The binder covers a mostly helical surface of an acyl carrier protein from an unclassified Streptomyces, where two stretches of the chain lay hydrophobic side chains beside acidic ones. The binder is a nanobody, numbered sequentially along its chain rather than by an antibody convention. Every structure and every effect on binding below is a computed estimate, plausible at best, and none is measured.

Target sequence: MDSMRIDTDRATRRALIRDVAVAIFSAEPAAVEAATDFEKDLDVDSLLAVEFVVELESVLGVPLHVDQIPALMAGLDGAYDTVAETAGW

Starting nanobody: QVQLVQSGGGLVQAGGSLRLSCAASVRLSELINMGWYRQAPGKQRELVADIFRSGRTKYADSGKGRFTISRDNAKNTVYLQMNRLKPEDTAVYYCHARLITEGGLEAWGQGTQVTVSS

Structure prediction before any mutation:
């Protein structure tokens, strides 16, 4: 079991969500970090949003649902908070 | 550290086919995605095709319908089948992978020239 401090876990998990977003949205890491609305700021359509959820599920092992897409699109902090609530982090 | 070893490529006449291969030094399940970029002289490197950990694929418009990305998990290898090649497909092709761990660490293959003659 890999035990980490809460702040370190948040940073690591947030960075992984960023990396999935970079790959799925074909966006620069800095642009993903700066965005507060992935759909508007990164031109993410509904198909890409669903693909993001599917890939987040695969990479993180957290069961996510399409009804969470609006919260998952609210920038990295919004995405992190949504995943953390679902996963119980 | 992930190493990507490419094979395939070369010279082909327009309308022909080529298959590119890229073997990773880690299991493909340790990657977020793996795929291919290309760079023609005087142009920026552009995505060609990606395959994600979930098995979903993504294609650039320029190759859609002509290119197919696939993987063999037992061999830690990803393939790009390129059909109906055009002179515009002439470029250096680079294998690319992104790791799940290590802060977004990326790996690139050495590049292979694909030349499509008319």
């Amino acid at each position: 079991m890999d035990s980490m401090r809460i702040d370190t876990d948040r940073a690591t998990r947030r960075a992984l969500i960023r990396d999935v977003a970079v790959a799925i949205f074909s966006a620069e890491p800095a642009a993903v970090e700066a965005a507060t609305d992935f759909e508007k700021d990164l031109d993410v359509d509904s198909l890409l949003a669903v693909e993001f959820v599917v890939e987040l599920e695969s990479v993180l092992g957290v069961p996510l649902h399409v009804d969470q897409i609006p919260a998952l699109m609210a920038g990295l902090d919004g995405a992190y908070d949504t995943v953390a609530e679902t996963a119980g982090w | 550290q992930v190493q990507l070893v490419q094979s395939g490529g070369g010279l082909v006449q327009a309308g022909g086919s080529l298959r590119l291969s890229c073997a990773a030094s880690v299991r493909l399940s340790e990657l977020i995605n793996m795929g291919w970029y290309r760079q023609a002289p005087g142009k920026q490197r552009e995505l060609v095709a990606d395959i994600f950990r979930s098995g979903r694929t993504k294609y650039a418009d320029s190759g859609k319908g002509r290119f197919t990305i696939s993987r063999d998990n037992a061999k830690n290898t990803v393939y790009l089948q390129m059909n109906r090649l055009k002179p515009e497909d002439t470029a250096v092709y680079y294998c690319h992978a992104r790791l799940i761990t290590e802060g977004g660490l990326e790996a690139w293959g050495q590049g292979t020239q694909v030349t499509v003659s008319s």

Each variant is built on the working design, the best one so far, and compared with it.

The first variant carries p.Arg53Met in CDR2. The binder's Arg53 hydrogen-bonds to the side chain and backbone of target Ser58 and rests against target Val59. With p.Arg53Met in place, predicted binding is weaker than for the working design. Methionine still lies against Ser58 and Val59, but the hydrogen bonds are gone, which probably explains the loss. Arginine stays.

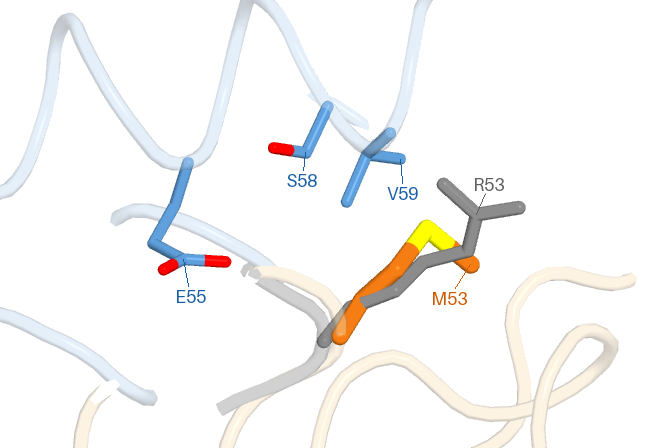
Substitution p.Arg53Met near target Glu55, Ser58 and Val59, with the old side chain gray, the new one orange and target residues blue. Dashes in these pictures mark polar contacts in a single prediction; some don't hold up in repeat predictions, and the text doesn't count them.

The next variant pairs p.Phe52Asn in CDR2 with p.Arg98Lys in CDR3. Phe52 sits against the target's Ala23, Ile24 and Glu55, and Arg98 against its Asp19. Together, the substitutions probably leave the binder holding the target far less tightly in the model. No reliable binding arrangement emerges. Replacing an aromatic ring with a small polar amide may leave a hydrophobic patch uncovered, but the two effects cannot be separated. Neither substitution is kept.

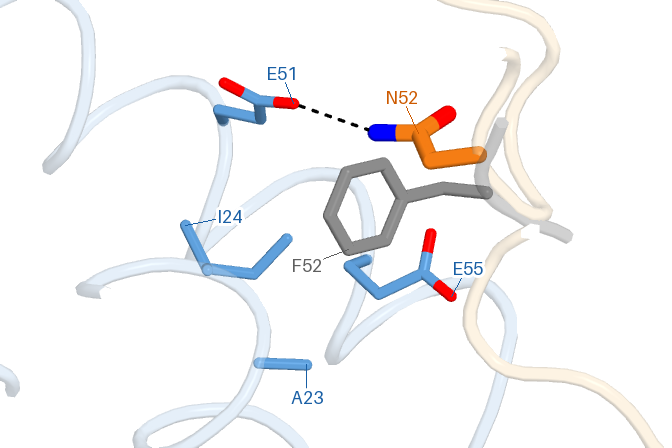
Substitution p.Phe52Asn near target Ala23, Ile24, Glu51 and Glu55.

Substitution p.Arg53Val replaces the arginine that bonds to target Ser58 and leans on Val59. Its predicted effect is to weaken binding. The short, branched valine touches only Ser58, apparently lacking both the reach and the hydrogen-bond donors of arginine, and it is dropped.

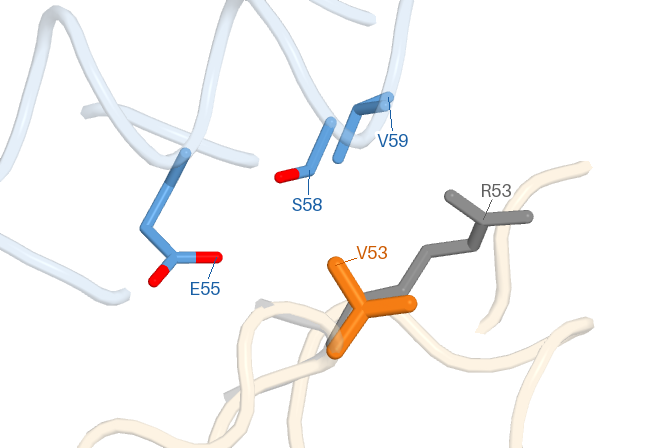
Substitution p.Arg53Val near target Glu55, Ser58 and Val59.

Substitution p.Phe52Tyr adds a hydroxyl to the ring that covers target Ala23, Ile24 and Glu55. In essence, it pushes predicted binding downward. Tyrosine keeps Ile24 and Glu55 but loses Ala23, and the binder's Lys58 gives up its hydrogen bond to the Ile24 backbone. The hydroxyl may be hard to accommodate here without shifting the neighbors. Phenylalanine stays.

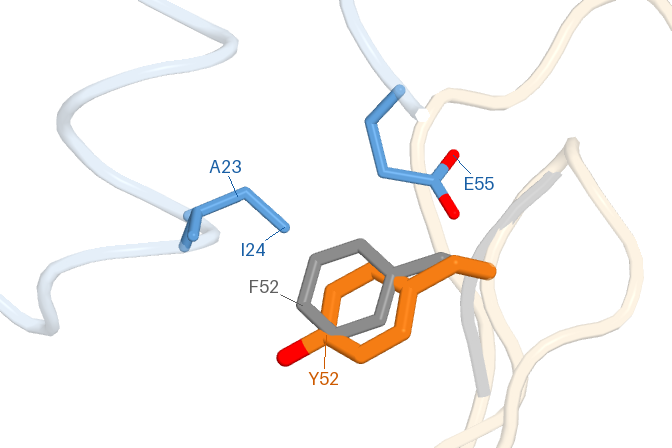
Substitution p.Phe52Tyr near target Ala23, Ile24 and Glu55.

One variant combines p.Lys58Val in CDR2 with p.Gly103Glu in CDR3. Lys58 donates a hydrogen bond to the backbone of target Ile24, while Gly103 only grazes target Arg18 and Asp19. Relative to the working design, the pair is predicted to be highly detrimental to binding. The binder finds no convincing placement. Valine cannot supply the lysine's hydrogen bond, a plausible cause, although this variant alone cannot apportion the effect. The pair is set aside.

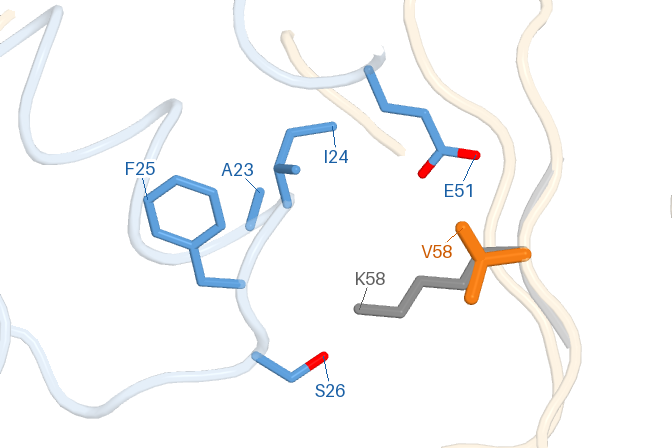
Substitution p.Lys58Val, with the variant laid onto the earlier design's pose, near target Ala23, Ile24, Phe25, Ser26 and Glu51.

Substitution p.Arg53Leu puts another hydrophobic residue where arginine meets target Ser58 and Val59. With leucine in place, modelled binding is weaker than for the working design. Leucine touches both residues without hydrogen bonding, and a new hydrogen bond from the binder's Glu102 to target Thr12 does not make up the difference. Taken with methionine and valine, this suggests that nonpolar contact cannot replace the polar grip on Ser58. Arg53 is retained.

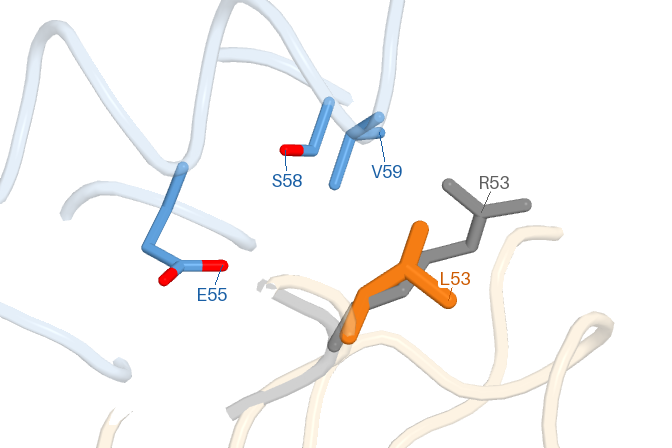
Substitution p.Arg53Leu near target Glu55, Ser58 and Val59.

Substitution p.Glu102Gly removes a CDR3 side chain that has no lasting contact with the target in the working design. The prediction is that it probably leaves the binder holding the target more tightly. Gly102 brushes target Thr12, Ala15, Leu16, Arg18 and Asp19, and the binder's Arg98 gains contact with Ala23. Shedding bulk and a negative charge near Asp19 may let the loop settle closer to the helix. This variant becomes the working design.

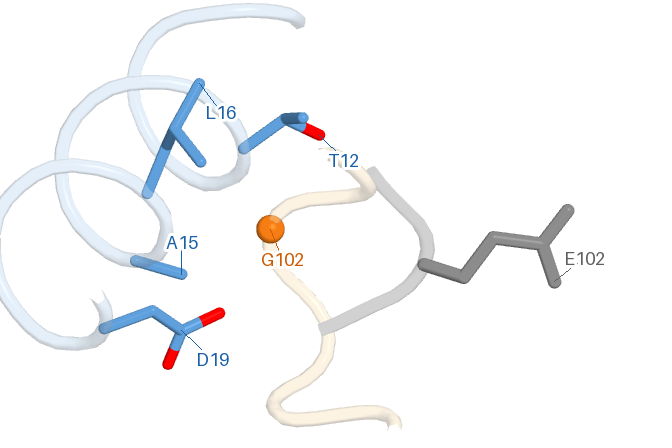
Substitution p.Glu102Gly, with the old binder laid onto the new pose, near target Thr12, Ala15, Leu16 and Asp19.

Substitutions p.Phe52Leu and p.Gly102Leu come together. Phe52 covers target Ala23, Ile24 and Glu55, and Gly102 skims the helix between Thr12 and Asp19. Their computed effect is to weaken binding greatly. Leu52 loses Ala23, and Leu102 touches only Thr12. The binder's Arg98 moves from Ala23 back to Asp19, while its Lys58 gains hydrogen bonds to Ser26 and the Ala23 backbone. Poorer coverage at position 52, crowding at position 102, or both could be responsible. Neither is carried forward.

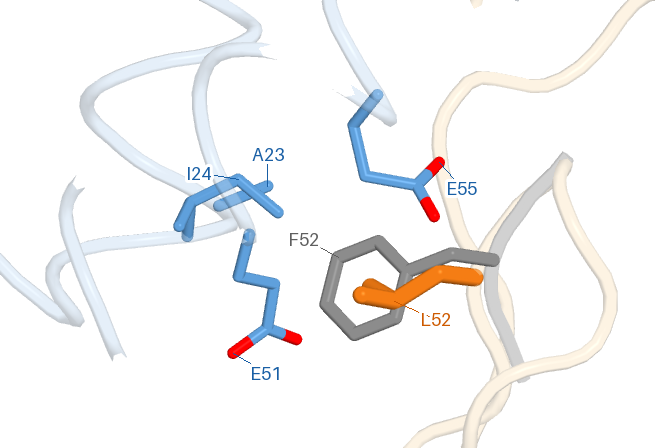
Substitution p.Phe52Leu near target Ala23, Ile24, Glu51 and Glu55.

Substitution p.Ser54Arg changes a CDR2 serine that hydrogen-bonds to target Glu55 through both backbone and side chain. It pushes predicted binding sharply downward. Despite its positive charge, Arg54 does not pair with Glu55 and lies against Ile24 and Leu48 instead. The binder also loses its contacts from Arg56 to Val54, Lys58 to the Ile24 backbone, and Arg98 to Ala23. The long side chain seems to unseat a loop that serine fits closely, so serine stays.

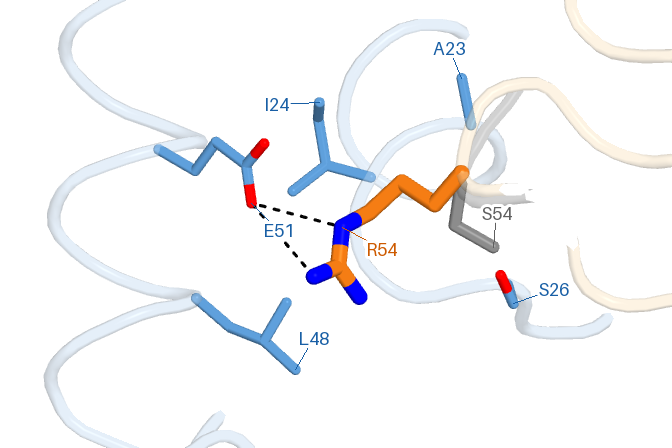
Substitution p.Ser54Arg, with the old binder laid onto the new pose, near target Ala23, Ile24, Ser26, Leu48 and Glu51.

Another variant combines p.Lys58Arg with p.Gly103Glu. Lys58 bonds to the backbone of target Ile24, and Gly103 lightly touches Arg18 and Asp19. Relative to the working design, the pair is predicted to be beneficial for binding. Arg58 hydrogen-bonds to the backbones of Ala23 and Ile24 and to Ser26. Glu103 remains in only slight contact, and the binder's Arg98 loses Ala23. Arginine's broad guanidinium group may suit the carbonyls at this helix end, though neither substitution is tested alone. Since Glu103 is accommodated here, valine looks the likelier cause of the earlier loss. Both substitutions join the working design.

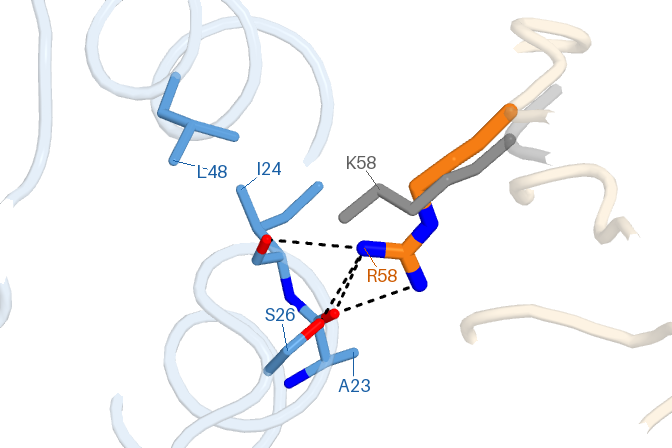
Substitution p.Lys58Arg near target Ala23, Ile24, Ser26 and Leu48.

Substitution p.Leu99Pro alters a CDR3 residue in marginal contact with target Asp19. With proline in place, predicted binding is stronger than for the working design. Pro99 has no persistent target contact. The binder's Arg98 regains Ala23, and its Arg56 loses close packing against Glu51 while keeping their salt bridge. These contacts do not clearly explain the gain, but proline restricts the backbone and may hold CDR3 in a useful shape. Pro99 is carried forward.

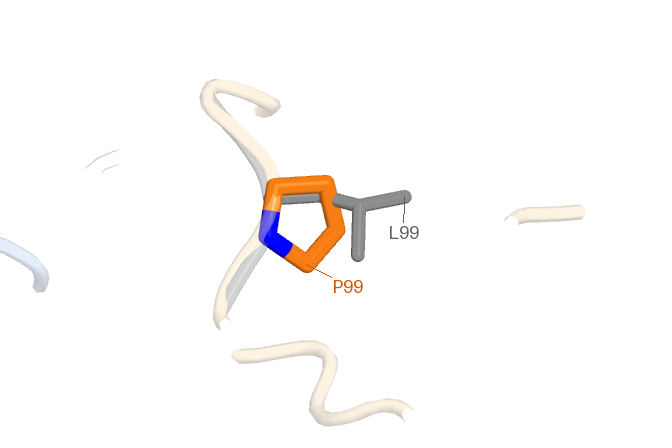
Substitution p.Leu99Pro, with no target residue close enough to be drawn.

Substitution p.Arg58Tyr replaces the binder arginine that now bonds to the backbones of target Ala23 and Ile24. It probably leaves the binder attached far less tightly, according to the prediction. The model settles on no dependable complex. A rigid ring with a single hydroxyl presumably cannot serve these carbonyls as a flexible, positively charged donor does. Arg58 stays.

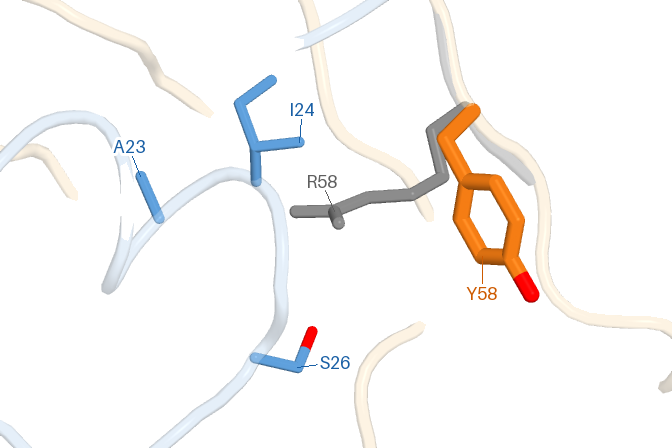
Substitution p.Arg58Tyr, with the variant laid onto the earlier design's pose, near target Ala23, Ile24 and Ser26.

Substitutions p.Phe52Tyr and p.Ser54Arg are now combined, changing the ring over target Ala23, Ile24 and Glu55 and the serine bonded to Glu55. Their predicted effect is to weaken binding severely. No trustworthy placement is found. Each was unfavorable alone in an earlier design, and nothing suggests that either offsets the other. The working design is unchanged.

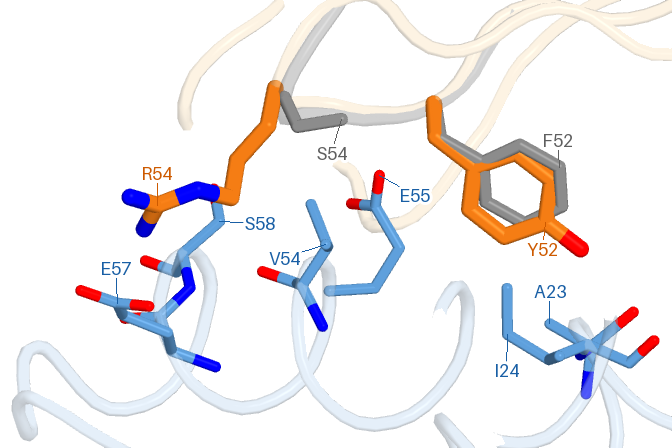
Substitutions p.Ser54Arg and p.Phe52Tyr, with the variant laid onto the earlier design's pose, near target Ala23, Ile24, Val54, Glu55, Glu57 and Ser58.

Substitution p.Gly102Asp changes a glycine whose backbone, in the current working design, hydrogen-bonds to target Arg18 and Asp19. It pushes modelled binding steeply downward. Asp102 merely brushes Thr12, Ala15, Arg18 and Asp19, and the binder's Glu103 loses its backbone hydrogen bond to Asp19, though Ile100 gains contact with Leu16. As with glutamate and possibly leucine, a side chain here seems to keep the loop off the helix, and repulsion from Asp19 may add to the cost. Glycine stays.

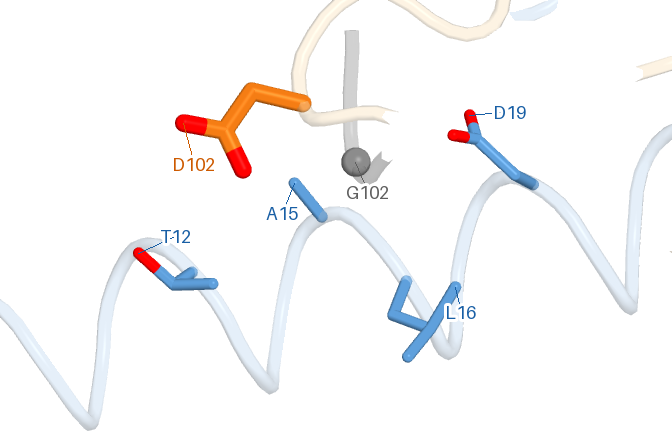
Substitution p.Gly102Asp near target Thr12, Ala15, Leu16 and Asp19.

Substitution p.Gly104Asp changes another CDR3 glycine, whose backbone hydrogen-bonds to target Asp19. Relative to the working design, it is predicted to be roughly neutral for binding. Asp104 keeps that bond and reaches Pro29, but places its negative charge near Asp19. The added contact and the repulsion may cancel. The working design keeps glycine.

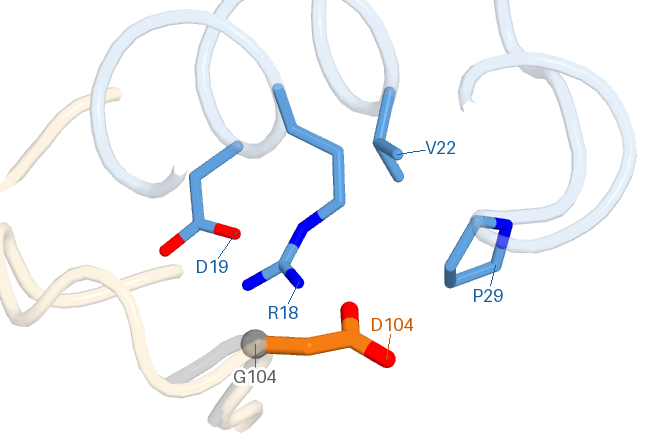
Substitution p.Gly104Asp near target Arg18, Asp19, Val22 and Pro29.

Substitution p.Gly104Tyr puts an aromatic ring on the same glycine, with its backbone bond to target Asp19. With tyrosine in place, computed binding is weaker than for the working design. Tyr104 rests on Pro29 and the binder's Ile100 gains Leu16, but the bond to Asp19 disappears. Comparison with aspartate suggests that keeping this bond matters more than touching Pro29. Tyrosine is not adopted.

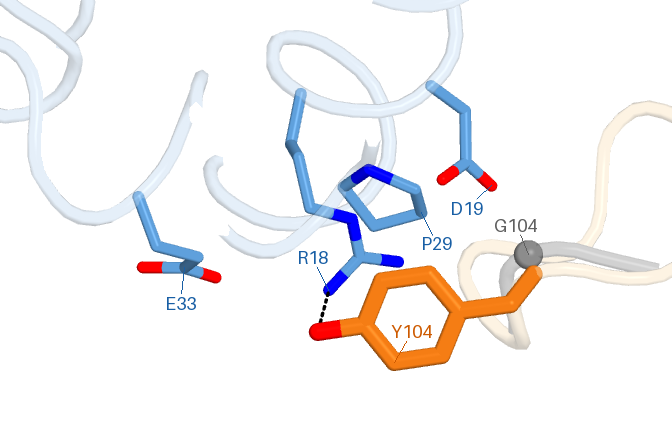
Substitution p.Gly104Tyr near target Arg18, Asp19, Pro29 and Glu33.

The best design overall carries p.Lys58Arg, p.Leu99Pro, p.Glu102Gly and p.Gly103Glu. It is predicted to bind far better than the starting nanobody, and its interface is modelled with confidence.

Final nanobody: QVQLVQSGGGLVQAGGSLRLSCAASVRLSELINMGWYRQAPGKQRELVADIFRSGRTRYADSGKGRFTISRDNAKNTVYLQMNRLKPEDTAVYYCHARPITGEGLEAWGQGTQVTVSS

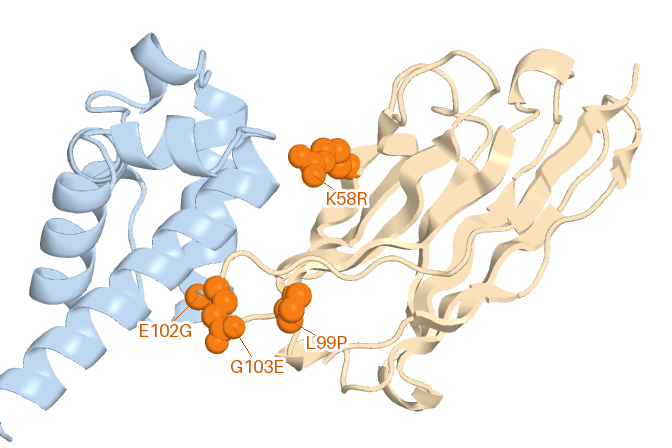
The whole final complex, with the target pale blue, the binder pale orange, and side chains that differ from the start as orange spheres.

In CDR2, the predictions favor phenylalanine at position 52 over target Ala23 and Ile24, arginine at 53 to hydrogen-bond with target Ser58, and a small serine at 54 to engage Glu55. Position 58 appears to need a long, positive donor for the Ala23 and Ile24 backbone, with arginine favored, though tested only alongside Glu103. The binder's Arg56 pairs with Glu51, Ile32 meets Asp19 and Val20, and Ile100 meets Val59, but these positions are never varied.

In CDR3, the predictions favor shape and backbone contact. Proline suits position 99, Arg98 rests against target Ala23, and glycine at 102 appears to let the backbone of residues 102 to 104 hydrogen-bond to Asp19, with Gly102 also reaching Arg18. Position 104 tolerates glycine or aspartate. The predictions argue against nonpolar replacements at 53, arginine at 54, tyrosine at 52, 58 or 104, and acidic or bulky side chains at 102.